Nanobody mutations against a DnaB-like helicase N-terminal domain-containing protein

The target is a DnaB-like helicase N-terminal domain-containing protein from Enterobacteriaceae.

Target sequence: MRQDIEASVIGGLLIGGLTPTASDVLATLEPEAFSIPLYRKAFEVIRKQARNRNLIDALMVAEACGEEHFTSILMTSKNCPSAANLKGYAGMVADNYHRRLVLEISKRAARTVLTGMCYSVGSATRQGSSS

Starting nanobody, numbered sequentially along the chain: QVQLQESGGGLVQAGGSLRLSCAASGSISSINAMGWYRQAPGKLRELVAAILRSGSTFYADSVKGRFTISRDNAKNTVYLQMNSLKAEDTAVYYCNARRLSPDKPGRYWGQGTQVTVSS

Computed backbone of the complex, before any changes:
Amino acid sequence: MRQDIEASVIGGLLIGGLTPTASDVLATLEPEAFSIPLYRKAFEVIRKQARNRNLIDALMVAEACGEEHFTSILMTSKNCPSAANLKGYAGMVADNYHRRLVLEISKRAARTVLTGMCYSVGSATRQGSSS
Amino acid sequence: QVQLQESGGGLVQAGGSLRLSCAASGSISSINAMGWYRQAPGKLRELVAAILRSGSTFYADSVKGRFTISRDNAKNTVYLQMNSLKAEDTAVYYCNARRLSPDKPGRYWGQGTQVTVSS
Repeated sequence: MRQDIEASVIGGLLIGGLTPTASDVLATLEPEAFSIPLYRKAFEVIRKQARNRNLIDALMVAEACGEEHFTSILMTSKNCPSAANLKGYAGMVADNYHRRLVLEISKRAARTVLTGMCYSVGSATRQGSSS
Repeated sequence: QVQLQESGGGLVQAGGSLRLSCAASGSISSINAMGWYRQAPGKLRELVAAILRSGSTFYADSVKGRFTISRDNAKNTVYLQMNSLKAEDTAVYYCNARRLSPDKPGRYWGQGTQVTVSS
């Protein structure tokens, strides 16, 4: 499902063009919110071209994404049935990204506690560390 | 190697039609996409239509509904039907073929054909 919603954001931008909704999505969503490298690269290119050329065009985006991604980007646009739900899909991508960030913070906190427990055991058993 | 030969350009009045042809020869079995680019004076070359090996077709927004790309596999020829032509369609049109082989990726270009749309 993550691939489907990310593809829907990219596809929706490509077929819908530079609308006010597209501008808002490009301003509020970060490329890092895309877990799939293909869609992360596409988002970076779309945002850059929207800024520099004031348009979103599927062929221009596919070309700028490099030869290895050309066909996949075009098929992403072809397989997207509508741009109407762009805002909704962008929200889902952002929500999934925020969940990933929270999980990573939680893992880091848990690792710190476990490391602290190991240090405490090691320090308690060593006489020389008191000097 | 791939050789591309364009034909069909010329002078046409606004609202008119032209059909461009691009015949491909050589090592064409690994070509996975073909397309048409155009370059107007003082502008960057832009991709206006593409057709994938699968047969899927794609168009720049500026030409959607007016241009149609198609392929004749028996003749290894790609066509661009250009209808409802506008002055802004005036450009040199280039046929392009893309090979997406990990070992030998490549892009191949024709020499270009002039399309001029008068008012």

Every structure and binding outcome here is a computed prediction rather than a measurement.

Mutant 1. A33G+A50K, placed in the starting design (our first baseline), shifts predicted binding very unfavorably. The binder's A33 in CDR1 grazes target F70, and its A50 in CDR2 lies lightly against target L59 and L74. The mutant cannot be positioned reliably on the target. A long, charged lysine may not fit among these hydrophobic residues, and glycine may loosen CDR1, but the effects cannot be separated.

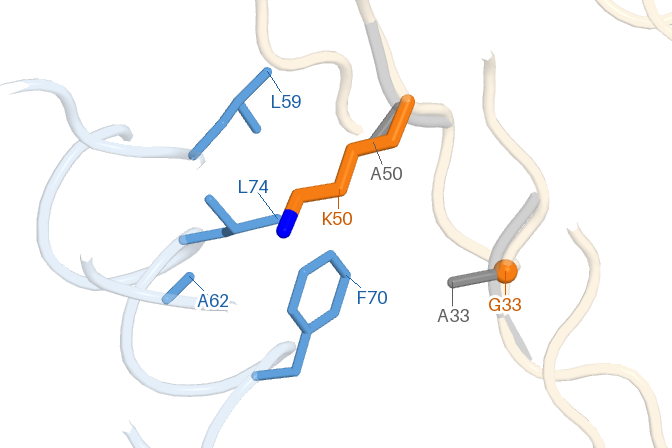
A33G+A50K laid onto the baseline pose near target L59, A62, F70 and L74, with old side chains gray, new ones orange and target residues blue. Only one of the repeated predictions is pictured each time, with dashes for its possible hydrogen bonds; some don't hold up in repeat predictions, and the text doesn't count them.

Mutant 2. For this binder, P105T is predicted to help binding. Neither proline nor threonine at this CDR3 position keeps a steady contact with the target, but elsewhere the binder's L52 now rests against target L74. Removing proline's backbone constraint may let the nanobody settle differently, an indirect effect we can only infer. P105T joins the baseline.

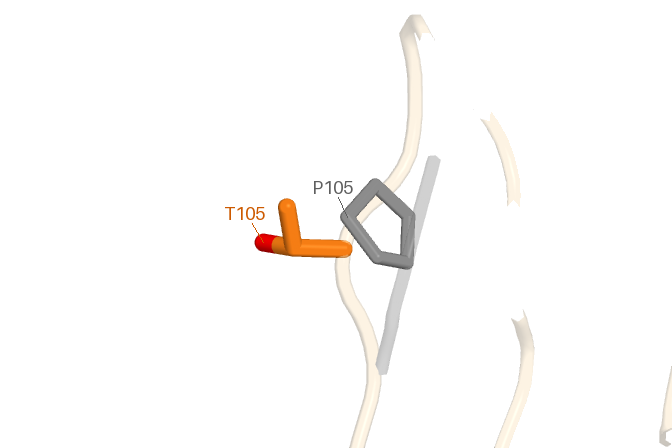
P105T, with no target residue close enough to be drawn.

Mutant 3. The F58Q variant is predicted to bind much less avidly than the baseline. In CDR2, F58 lies against target L59, L74 and K78. Glutamine keeps the leucines, loses K78 and picks up target A58 as the pose shifts. A flexible amide is probably a poor substitute for a flat ring on this largely nonpolar surface.

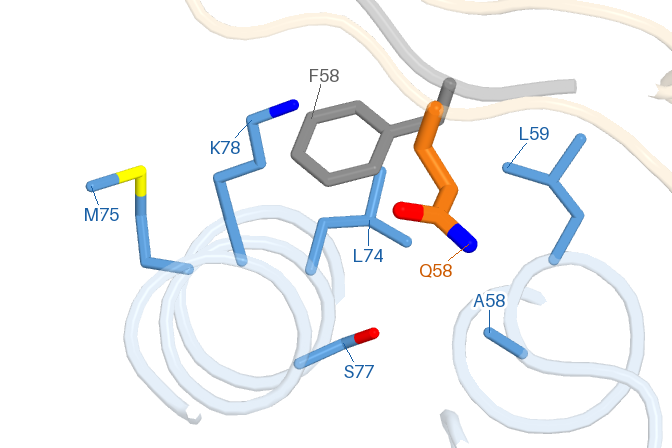
F58Q with target A58, L59, L74, M75, S77 and K78.

Mutant 4. Adding L52N+R98W to the baseline sharply weakens modelled binding. The binder's L52 in CDR2 covers target L74 and M75, while its R98 in CDR3 forms salt bridges with target E63 and E67 and leans on F70. No dependable pose emerges for the mutant. Asparagine makes a hydrophobic contact polar, and tryptophan removes a charge that complements the glutamates, so either could be responsible.

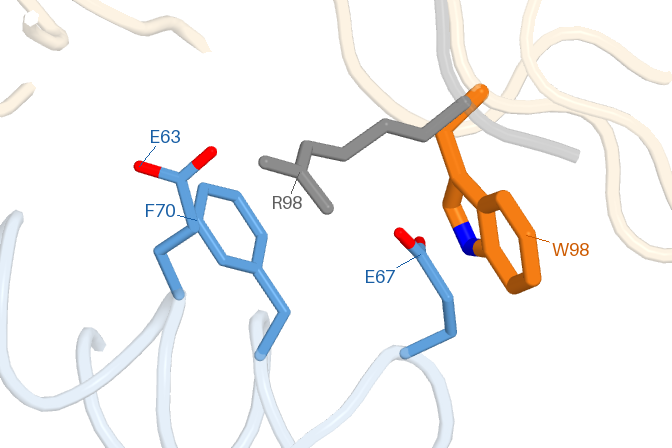
R98W laid onto the baseline pose beside target E63, E67 and F70.

Mutant 5. F58H is roughly binding-neutral in the prediction. Histidine retains phenylalanine's contacts with target L74 and K78, though not the one with L59. It is polar like glutamine yet fares much better, which suggests that a flat aromatic ring matters more here than hydrophobicity alone. With no clear gain, the baseline keeps F58.

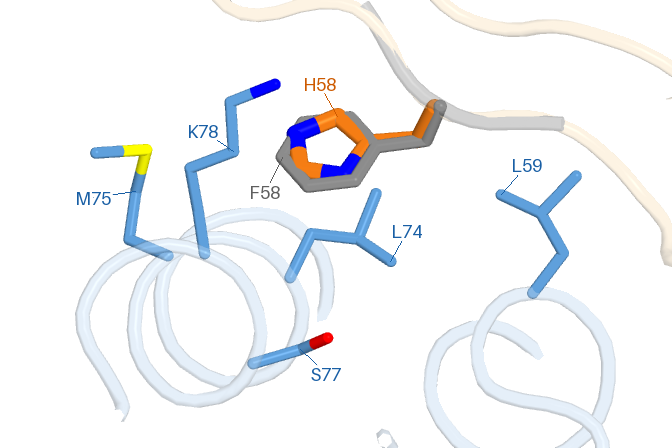
F58H with target L59, L74, M75, S77 and K78.

Mutant 6. The A33V variant is expected to bind far less avidly than the baseline. Where alanine only brushes target F70, valine presses against it. Closer hydrophobic contact is not automatically useful: the branched side chain may crowd a spot that has room for little more than a methyl group.

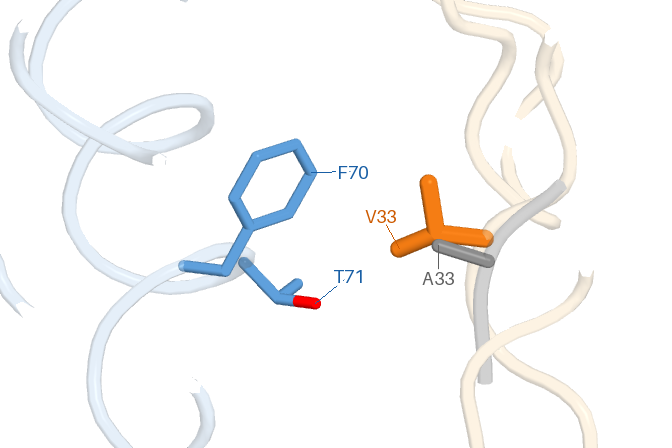
A33V beside target F70 and T71.

Mutant 7. Y59W, when placed in the baseline, shifts predicted binding unfavorably. Tyrosine and tryptophan at this CDR2 position both only skim target L59, and the binder's neighboring F58 loses its own contact with that leucine. The larger ring seems to disturb a useful neighbor while adding nothing itself.

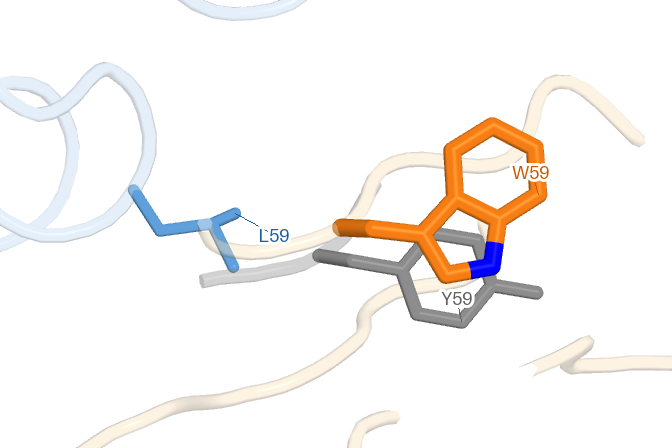
Y59W near target L59.

Mutant 8. For this nanobody, A33W+L100I severely hinders computed binding. In the baseline, A33 sits at the edge of target F70, and L100 in CDR3 rests on target E68. The mutant finds no trustworthy placement. Given the valine result, crowding by tryptophan at position 33 is a plausible cause, although a contribution from L100I cannot be excluded.

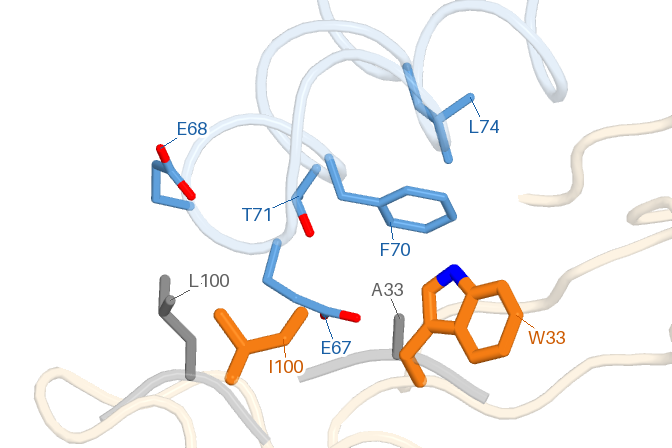
A33W+L100I with target E67, E68, F70, T71 and L74.

Mutant 9. The N32L variant is predicted to bind less avidly than the baseline. This CDR1 position makes only glancing contact with target T71, whether it holds asparagine or leucine. The added hydrophobic surface finds no new partner, and the contacts do not explain the decline.

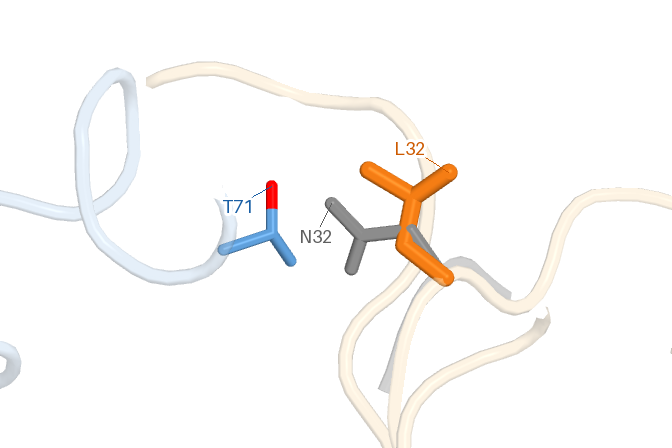
N32L near target T71.

Mutant 10. Introducing F58L moves predicted binding strongly in the unfavorable direction. Phenylalanine spans target L59, L74 and K78, whereas the leucine mutant yields no reliable binding arrangement. Leucine is hydrophobic but branched and nonplanar. Its poor showing beside histidine strengthens the inference that this site prefers a ring.

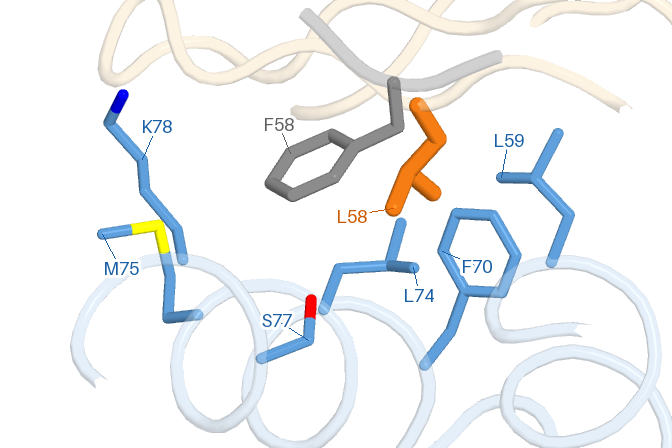
F58L laid onto the baseline pose among target L59, F70, L74, M75, S77 and K78.

Mutant 11. L52M+L100Y is predicted to hinder binding greatly. Methionine at binder position 52 contacts target T71 in place of L74 and M75, while tyrosine at position 100 keeps target E68 and also reaches E67. Giving up leucine's hydrophobic partners may cost more than the tyrosine adds, but neither mutation is tested alone.

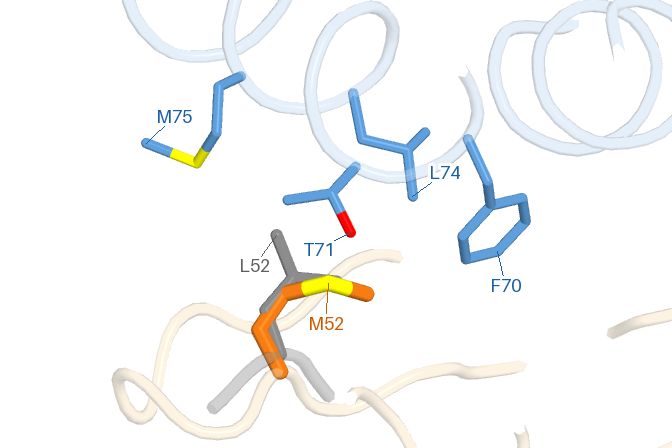
L52M with target F70, T71, L74 and M75.

Mutant 12. Modelling has the F58G variant binding far less avidly than the baseline. With the side chain gone, the contacts with target L74 and K78 disappear, and only a faint touch on L59 remains. The binder's A50 now meets target F70, but this evidently does not make up for the missing ring.

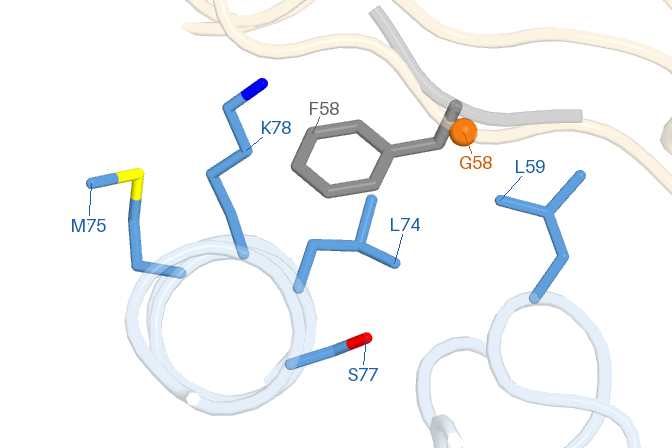
F58G with target L59, L74, M75, S77 and K78.

Mutant 13. A33V+S56T, when placed in the baseline, causes a large unfavorable shift in predicted binding. Valine again presses on target F70. In CDR2, S56 grazes target M75 and K78, whereas threonine sits firmly against K78; meanwhile, the binder's L52 loses target L74. A33V alone already gives a large drop, so we learn only that S56T does not rescue it.

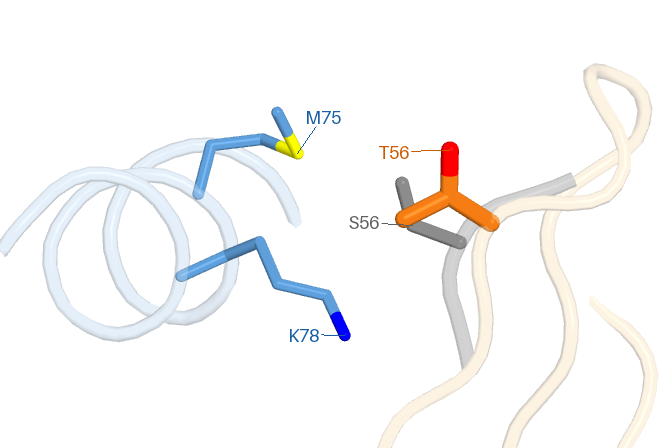
S56T beside target M75 and K78.

Mutant 14. For this binder, L52V strongly hinders modelled binding. Leucine reaches target L74 and M75, but the valine mutant has no well-defined pose. Valine is also hydrophobic, yet it is shorter and branches nearer the backbone. This single mutation suggests that leucine's reach and shape matter, consistent with the paired mutants carrying asparagine or methionine here.

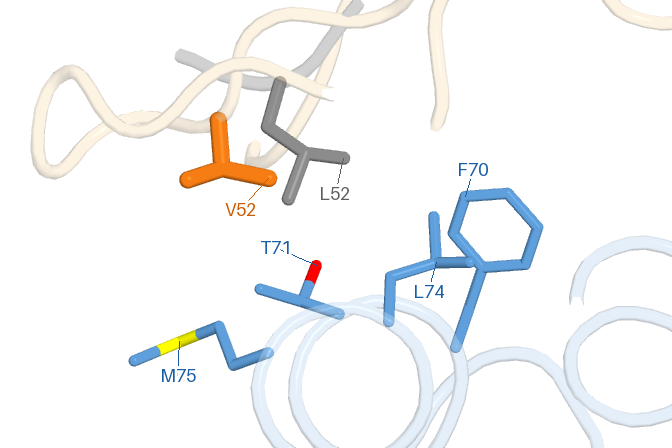
L52V laid among target F70, T71, L74 and M75.

Mutant 15. The S54N+G106T variant is predicted to bind more avidly than the baseline. Position 54 in CDR2 only brushes target M75 as either serine or asparagine, and position 106 in CDR3 has no lasting target contact as either glycine or threonine. The contacts do not explain the gain. A change in loop conformation is possible, but neither mutation can be credited individually. Both join P105T in the baseline.

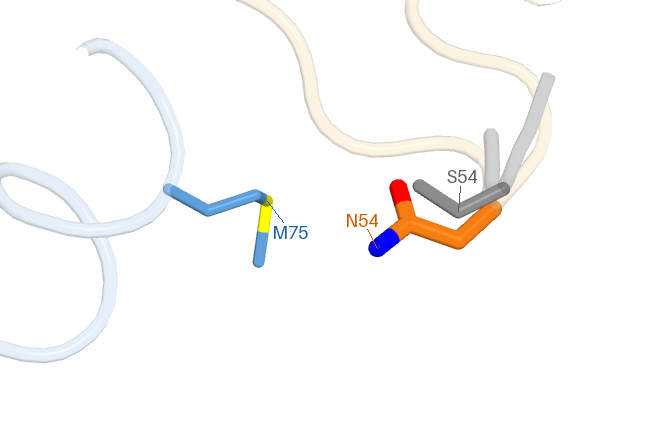
S54N near target M75.

Mutant 16. S30G+L100R leaves predicted binding about where it was. Binder position 30 in CDR1 makes no steady target contact before or after. In the current baseline L100 has none either, and arginine only grazes target E68. Despite their opposite charges, no salt bridge appears, so neither position seems to offer much here. The baseline is unchanged.

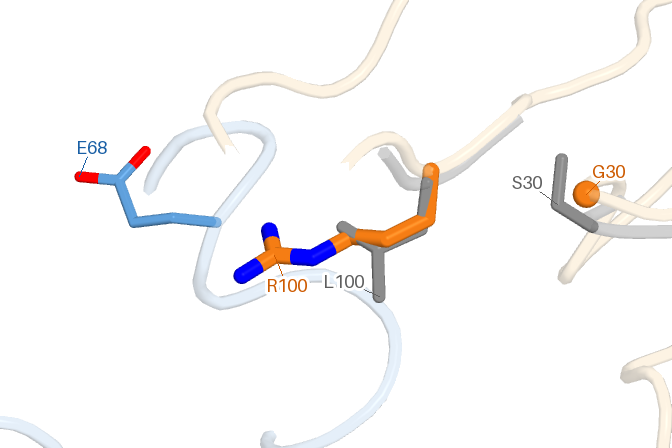
S30G+L100R with target E68.

The best design overall is S54N+P105T+G106T. It is predicted to bind better than the starting nanobody, and its interface is modelled with confidence.

Final sequence: QVQLQESGGGLVQAGGSLRLSCAASGSISSINAMGWYRQAPGKLRELVAAILRNGSTFYADSVKGRFTISRDNAKNTVYLQMNSLKAEDTAVYYCNARRLSPDKTTRYWGQGTQVTVSS

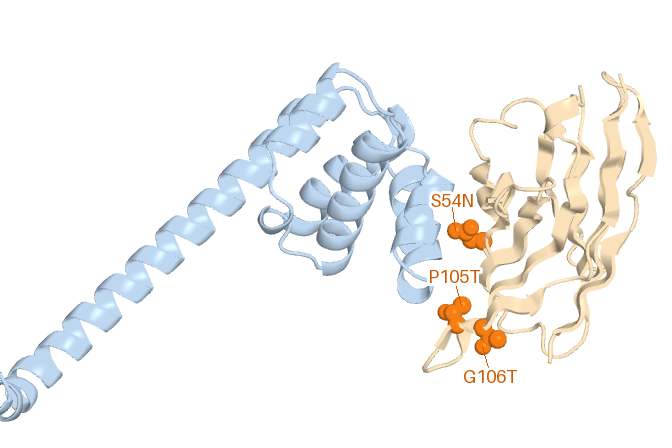
The whole final complex, with the target pale blue, the binder pale orange and side chains that differ from the start shown as orange spheres.

On this target, the predictions favor a binder that closely fits a mostly helical, hydrophobic surface and matches the acidic residues beside it. Binder position 58 wants an aromatic ring over target L59, L74 and K78, with phenylalanine and histidine faring about equally. Position 52 favors leucine, which in the final design lies against target T71, L74 and M75. Framework L47 extends the hydrophobic contact to target L59 and F70.

On the acidic side, the binder's R98 and R107 form salt bridges with target E63 and E67, and framework Y37 hydrogen-bonds to E63. The binder's D61 makes a backbone hydrogen bond with target D57, despite the nearby like charges. Positive charge at 98 and 107 looks worth preserving, though this rests mainly on the modelled contacts, since none of these residues is mutated alone.

The predictions argue against enlarging the binder's A33, removing the ring at 58, shortening L52, or introducing N32L or Y59W. Lysine at 50 is also suspect, though seen only in a pair. The predicted gains come from small polar residues at the margins of the interface: threonine at 105, which rests against target E67 in the final design, and N54 together with T106. Keep the central contacts intact, and look for improvement in the loops around them.